Editing a minibinder against a Vibrio DUF3019 domain-containing protein

Target sequence: MKHKLFIALGLSLFGTAAMAQSLPPASIQSLGCDQATNRCSLTLNLEQVGPAECTANQITWESDSEQGKLAVALLSSAMMTNHQVEIELSNACYNALPELASFNVLARKSVK

Starting binder sequence: SEEERKILLEYYEVLKNAEKMRHDEVIEKLADIERRLEEEGSEYAELVRSHREFAERNPDKFYKYPLPKGIYENPQQ

Modelled complex:
Amino acid sequence: MKHKLFIALGLSLFGTAAMAQSLPPASIQSLGCDQATNRCSLTLNLEQVGPAECTANQITWESDSEQGKLAVALLSSAMMTNHQVEIELSNACYNALPELASFNVLARKSVK
Amino acid sequence: SEEERKILLEYYEVLKNAEKMRHDEVIEKLADIERRLEEEGSEYAELVRSHREFAERNPDKFYKYPLPKGIYENPQQ
């Protein structure tokens, strides 16, 4: 009688992939900036977003970089014109708020 | 694209300075930004068009540069 023991050795390789979160299409409810800190934040019509370390209803970014300036212009315009956005969060936090990584502005009507 | 990014940075500057400009001057600059984005095939051309059309319909509404002051609420809601 032969007994074979299968020892499953699980090697857990933790990837360096960010815990970035891609949000569903959402509407911007408010947007504000603070010149003293060069930080902006916005709220979506989603209740809570971001990683466990900074789950909030607000998303933040630096307004002084080129990418931050583009975010200010495009996201504020999307809010004023009621375009939905798709936001990707980084795994970073700032003052308990999730950090913006990237975004996309959608057409107001479904366009393919 | 590098040209798209440059155009979008110019769009930022238009919005930043819009309160110091005449309304018709703002509309002309937005139209120029829109045209140049269309020439680049940028998906953001539609957004700028929407903004120009909103501004044309609403010359006295929330047309402020968002950076200097607090929270701006969505005027469509």

The site centres on a target helix running from Glu66 to Thr81, flanked by a strand (Gln29 to Cys33) and by Asn82, His83 and Val105. The 77-residue binder lays its first and third helices against the target helix, and a short strand near its C-terminus pairs with the target strand. All structures and binding effects here are computed, and none is measured. Every edit is to the binder, and each mutant is compared with the parent, the best design so far.

1. Y12F and Q76E. Tyr12, in the first helix, rests on target Lys69, Val72 and Ala73. Gln76, in the tail, hydrogen-bonds to the target's Met80 backbone and touches its Asn82. Against the parent, predicted binding is inferior. Phe12 keeps its contacts, but Glu76 has no steady partner and two backbone bonds between the strands disappear. A loosened tail is the likelier cause.

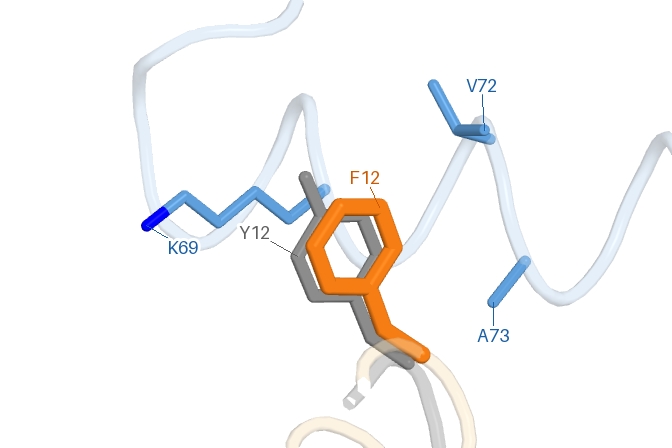
Y12F beside target Lys69, Val72 and Ala73, with the old side chain gray, the new one orange and target residues blue. Dashes in these pictures mark polar contacts in a single prediction; the discussion ignores those that don't recur across predictions.

2. L47A and P68L. Leu47, in the third helix, sits among target Leu74, Ser77, Ala78, His83 and Val105; loop residue Pro68 grazes target Gln35. The mutant is predicted to bind far less strongly. Leu68 remains peripheral, while Ala47 scarcely reaches the target. A methyl group presumably leaves this largely nonpolar pocket unfilled.

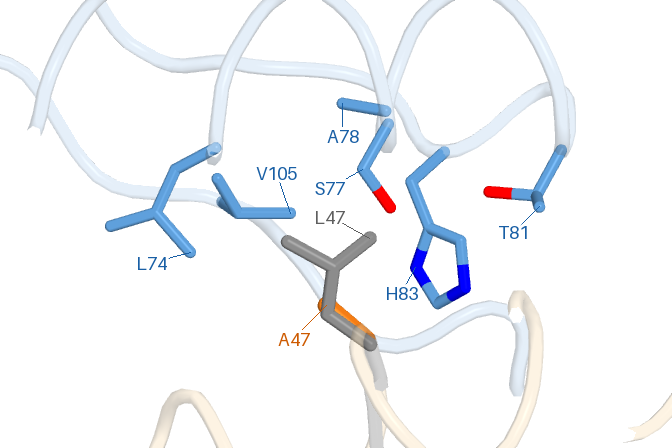
L47A among target Leu74, Ser77, Ala78, His83 and Val105.

3. L47M and P75Y. Leu47 fills that pocket, and Pro75, in the tail, leans on target Met80. With these edits, contact with the target is expected to weaken greatly. No reliable pose emerges, so contacts cannot explain the result. Methionine is more flexible than leucine, and removing proline frees the backbone; either could matter.

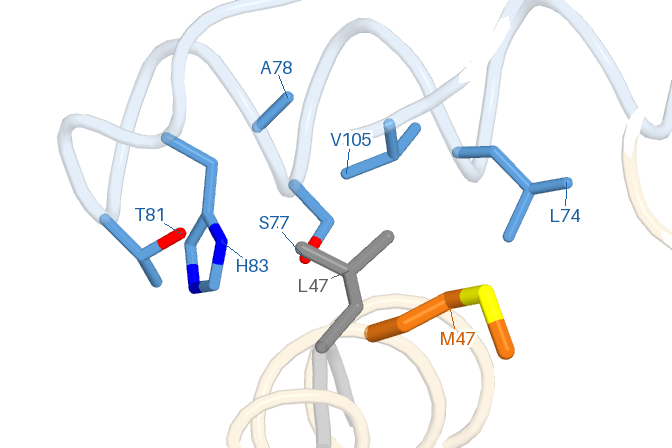
L47M with target Leu74, Ala78, His83 and Val105.

4. R5K and N74Q. Arg5, in the first helix, forms a salt bridge with target Glu66. Asn74, just past the binder's strand, hydrogen-bonds to the backbone of target Ile28, Gln29 and Met79. If these edits are made, binding is expected to be poorer. Lys5 keeps the bridge, but Gln74 holds nothing steadily, the pose shifts and neighbouring tail contacts go. One extra methylene probably puts the amide out of register.

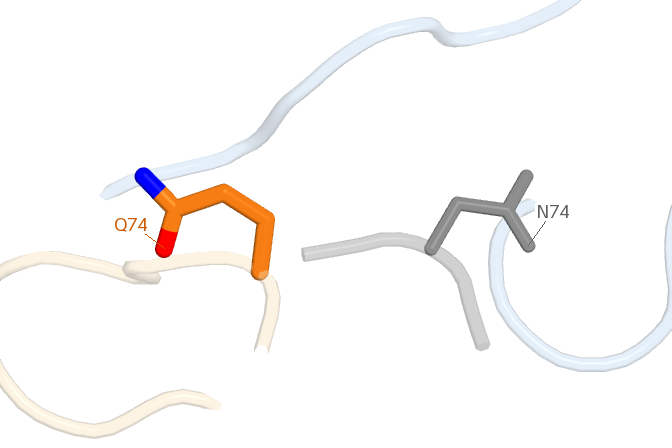
N74Q, with the old binder laid onto the new pose and no target residue close enough to draw.

5. Y12H and L47K. Tyr12 lies along the target helix, and Leu47 occupies the pocket beside target Val105. The prediction: a much worse binder. The complex cannot be modelled with confidence. Burying a charged lysine among nonpolar side chains is a plausible cost, though His12 may contribute.

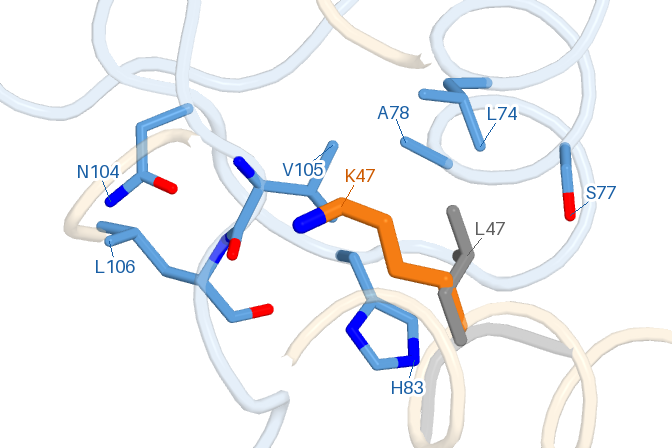
L47K laid onto the earlier design's pose, near target Leu74, Ala78, His83 and Val105.

6. L47I and E73M. Leu47 touches five target residues, while Glu73, on the binder's strand, only brushes target Gln29, Ser30 and Met79. Set against the parent, the mutant's computed binding is inferior. Ile47 packs only on target His83 and Val105, Met73 adds little, and binder Tyr72 and Asn74 lose hydrogen bonds. Isoleucine branches nearer the backbone, so the pocket may demand shape as well as hydrophobicity.

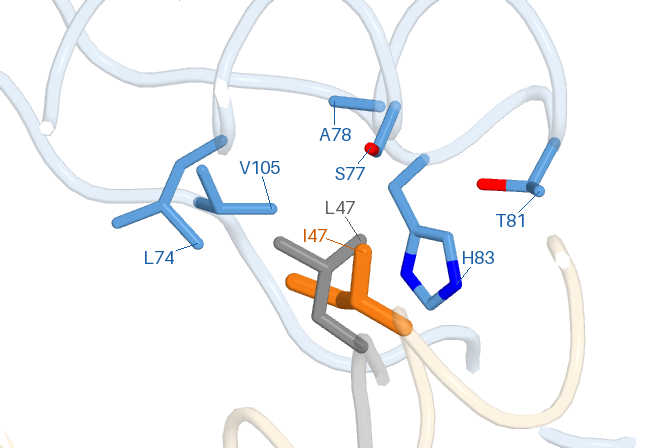
L47I among target Leu74, Ser77, Ala78, His83 and Val105.

7. L8M and G70L. Leu8, in the first helix, meets target Leu70 and Leu74; Gly70 makes a backbone hydrogen bond with target Cys33. This mutant is predicted to bind less strongly. Met8 retains only target Leu74, and the binder's new Leu70 loses the backbone bond. A side chain here may hold the strands apart.

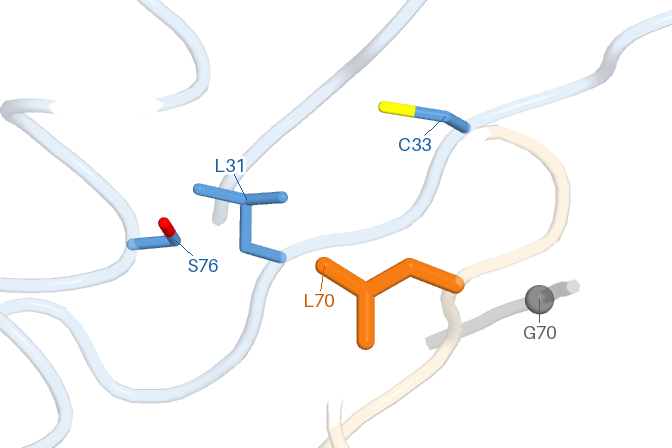
G70L near target Leu31, Cys33 and Ser76, with the old binder laid onto the new pose.

8. E73K and Q76N. Glu73 skims target Gln29, Ser30 and Met79, and Gln76 holds target Met80 and Asn82. When these edits are applied, contact with the target is expected to strengthen, and the mutant becomes the parent. Both new residues keep the old contacts, while binder Glu46 replaces Ser50 as the hydrogen-bond partner of target His83. The contacts offer no clear explanation, and neither edit can be credited alone.

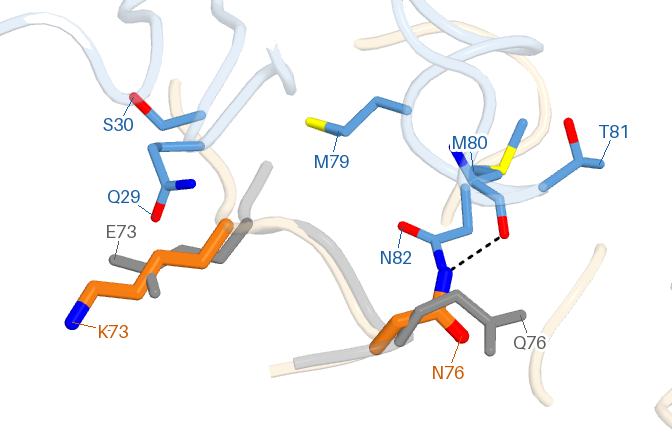
Q76N and E73K with target Gln29, Ser30, Met79, Met80 and Asn82.

9. L15W and Y44V. Leu15, in the first helix, touches target Ala73; Tyr44, in the third, covers target Leu74 and Val105. Binding is expected to be poorer. Trp15 bonds to the target's Ala73 backbone and reaches its Ser76, Ser77 and Met80, but Val44 hardly touches anything, and binder Leu8 and Tyr12 lose packing. The missing ring at 44, crowding by tryptophan, or both may outweigh the gains.

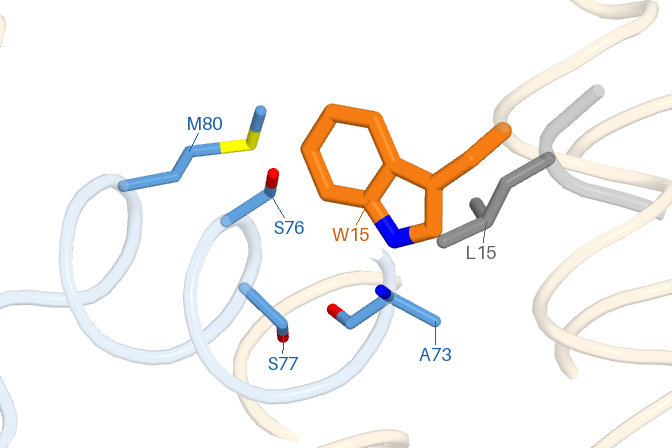
L15W with target Ala73, Ser76, Ser77 and Met80.

10. L67F and N76Q. Loop residue Leu67 has no steady contact in this parent, and Asn76 holds target Met80 and Asn82. The prediction: a neutral change, so the parent stays. Phe67 reaches target Val72, while Gln76 keeps target Asn82 but drops the hydrogen bond. The effects may cancel, or both may be small.

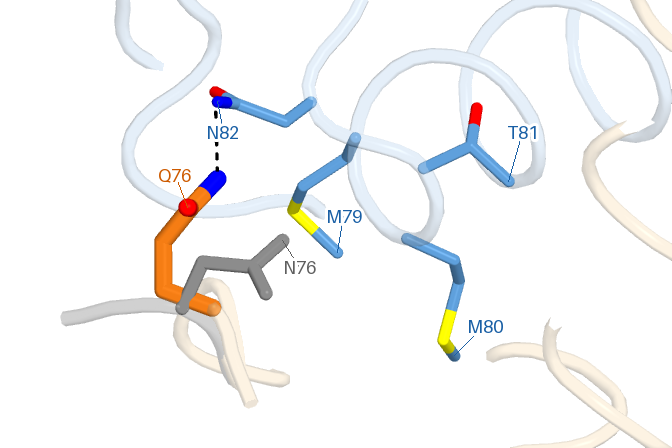
N76Q beside target Met80, Thr81 and Asn82.

11. K69E and N74R. The binder's Lys69, in a loop, grazes target Cys33, and Asn74 ties together target Ile28, Gln29 and Met79. Compared with the parent, modelled binding is inferior. Glu69 makes no lasting contact. Arg74 trades the whole network for a bond to target Asn82, and binder Pro75 and Asn76 release target Met80. Arginine is probably too long for this niche.

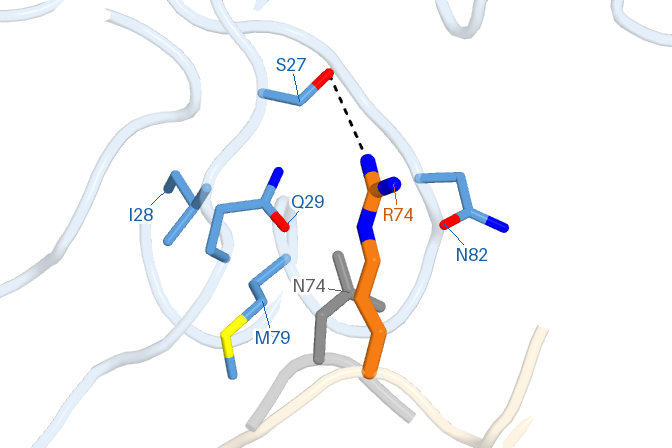
N74R with target Ile28, Gln29, Met79 and Asn82.

12. Y11F and E43Q. Tyr11, in the first helix, packs against target Ala73, Leu74 and Ser77 and hydrogen-bonds to the serine. Loop residue Glu43 brushes target Asn104. The mutant is predicted to bind more strongly and becomes the parent. Phe11 keeps the packing without the bond, and Gln43 stays marginal. The hydroxyl may not have repaid the cost of its burial, or removing a negative charge may help.

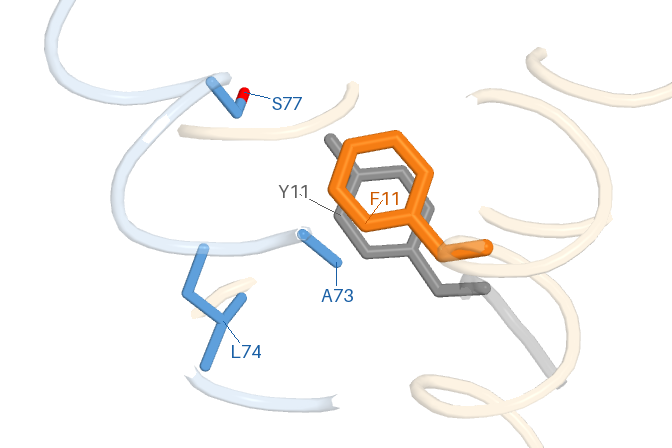
Y11F against target Ala73, Leu74 and Ser77.

13. H51E and I71Y. His51, in the third helix, hydrogen-bonds to target Ser77 and packs there and on target Met80 and Thr81. Ile71 lightly meets the target strand. With these edits, contact is expected to weaken. Tyr71 gains a bond to target Ser30, while Glu51 keeps its bond but leaves target Met80. A carboxylate may suit this partly nonpolar patch less than a ring does.

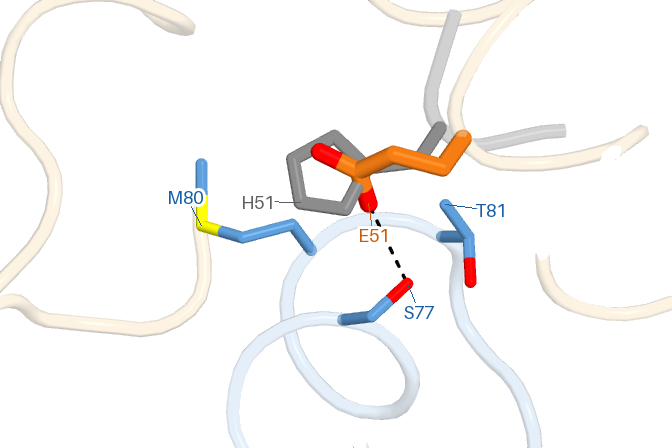
H51E with target Ser77, Met80 and Thr81.

14. F11W and N74I. Phe11 sits on target Ala73, Leu74 and Ser77, and Asn74 anchors the tail to the target backbone. Binding is expected to be far poorer. Trp11 loses target Ala73, Ile74 makes no steady contact, the pose moves and the tail lets go. Isoleucine has no side-chain hydrogen bonds to offer, which probably matters, though the bulkier tryptophan may share the blame.

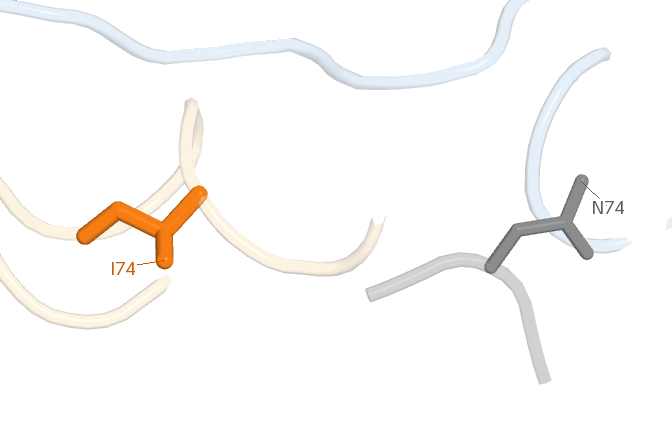
N74I, with the old binder laid onto the new pose and no target residue within drawing range.

15. R5Y and S50Y. Arg5 pairs with target Glu66, and Ser50, in the third helix, touches target Thr81. The prediction: a much worse binder. Tyr5 replaces the salt bridge with a hydrogen bond and touches target Leu70. Tyr50 still meets target Thr81, but binder Glu46 loses its bond to target His83 and Leu47 loses target Val105. Lost charge pairing and crowding near the pocket are both plausible causes.

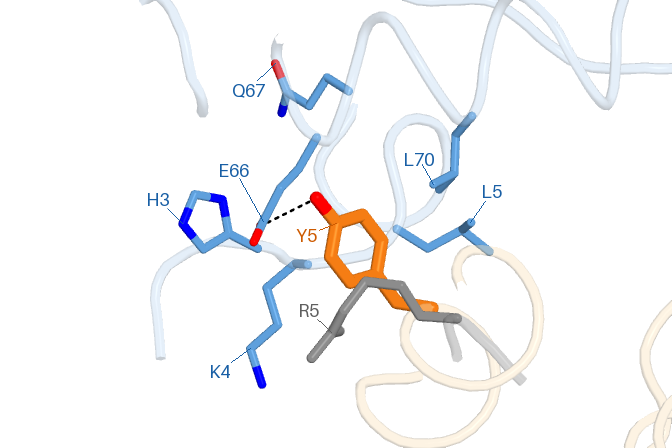
R5Y near target Glu66, Gln67 and Leu70.

16. Y44L and G70F. Tyr44 spans target Leu74 and Val105, and Gly70 pairs with target Cys33. Against the parent, predicted binding is inferior. Leu44 reaches only target Leu74, and Phe70 loses the backbone bond, despite some new packing nearby. This echoes the earlier mutants: 44 seems to need a ring's reach, and 70 no side chain.

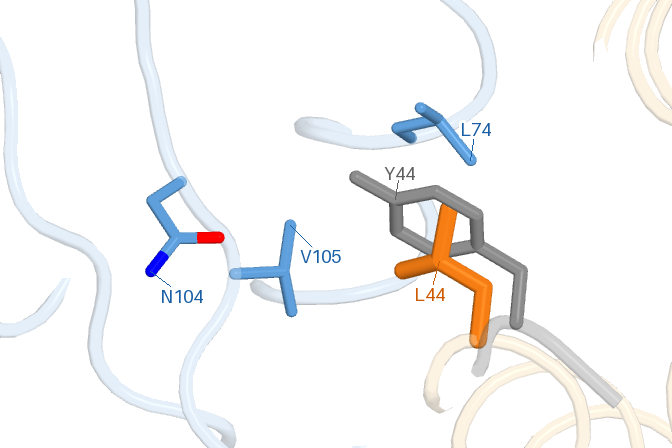
Y44L with target Leu74, Asn104 and Val105.

17. Y65M and Y72F. Loop residue Tyr65 touches target Val72. The binder's Tyr72 bonds backbone to backbone with target Leu31 and rests on target Met79 and Met80. The mutant is predicted to bind about as strongly, and the parent is kept. Met65 adds target Ala73, while Phe72 loses the methionines but keeps the backbone bond, which may be what matters most there.

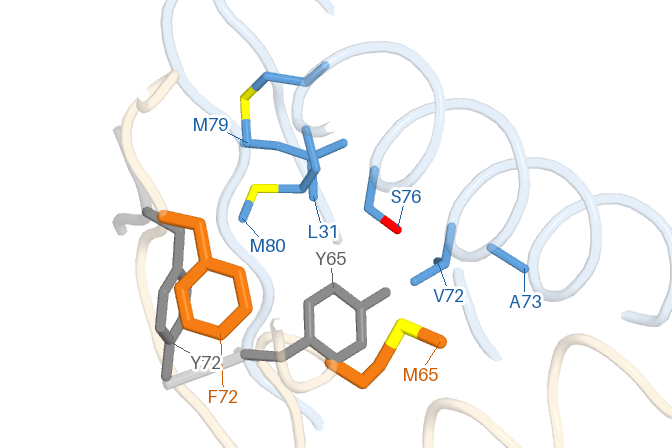
Y72F and Y65M with target Leu31, Val72, Ala73, Met79 and Met80.

18. H51Y and N76Y. His51 hydrogen-bonds to target Ser77, and Asn76 to the target's Met80 backbone. When these edits are applied, contact is expected to persist essentially unchanged, so the parent stands. Both bonds vanish, but Tyr51 packs on target Ser77 and Thr81, and Tyr76 on target Thr81 and Asn82. Ring packing may make up the difference.

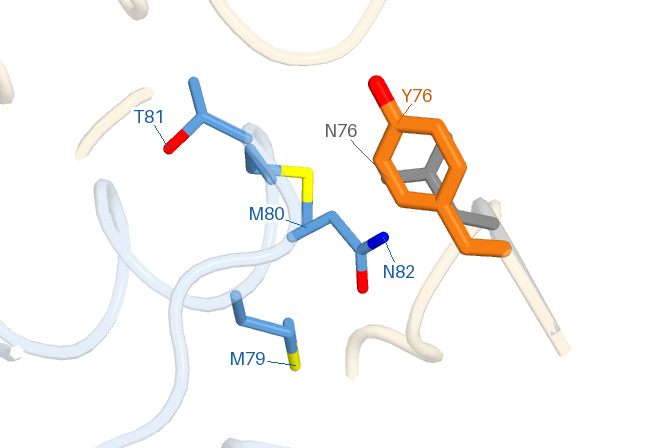
N76Y beside target Met80, Thr81 and Asn82.

19. Y12E and P68K. Tyr12 covers target Lys69, Val72 and Ala73, and Pro68 skims target Cys33 and Gln35. Binding is expected to be comparable, and the parent stays. Glu12 gives up target Val72 but remains beside target Lys69, whose opposite charge may compensate. Lys68 hardly engages.

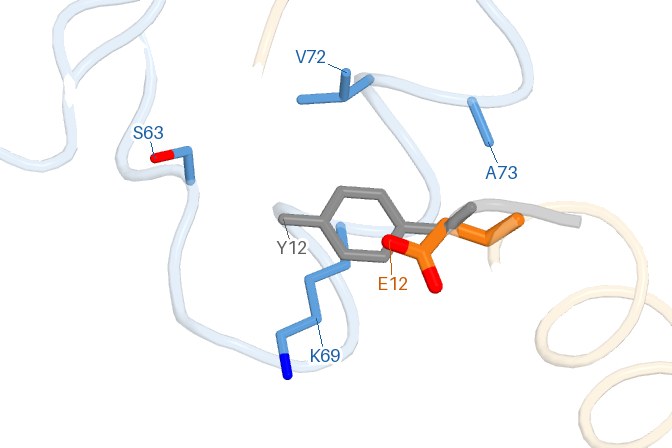
Y12E with target Lys69, Val72 and Ala73.

The best design is mutant 12, carrying Y11F, E43Q, E73K and Q76N. Its interface is modelled with confidence, and it is predicted to bind far better than the start.

Final binder sequence: SEEERKILLEFYEVLKNAEKMRHDEVIEKLADIERRLEEEGSQYAELVRSHREFAERNPDKFYKYPLPKGIYKNPNQ

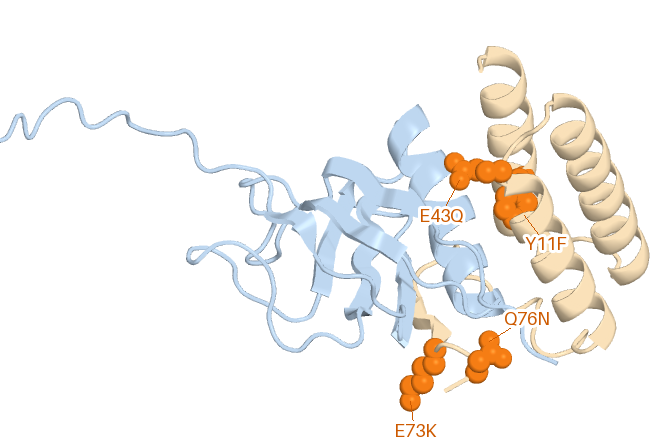
The final complex, with the target pale blue, the binder pale orange and side chains that differ from the start as orange spheres.

Because edits come in pairs, lessons about single positions remain inferences. The predictions favor a nonpolar core against the target's Ala73, Leu74, Ala78 and Val105, supplied by binder Leu47, Tyr44, Phe11 and Leu8. They also favor strand pairing through binder Gly70 and the backbone at 72, with the short amide of Asn74 securing the tail. At the edges they favor a positive charge at 5 facing target Glu66, a small residue at 50, a ring at 51 and an uncharged residue at 76, with Lys73 and Gln43 retained. Binder positions 12, 65 and 67 appear more forgiving. The predictions argue against replacing Leu47 or Asn74, even conservatively, against shrinking Tyr44, and against bulk at 70.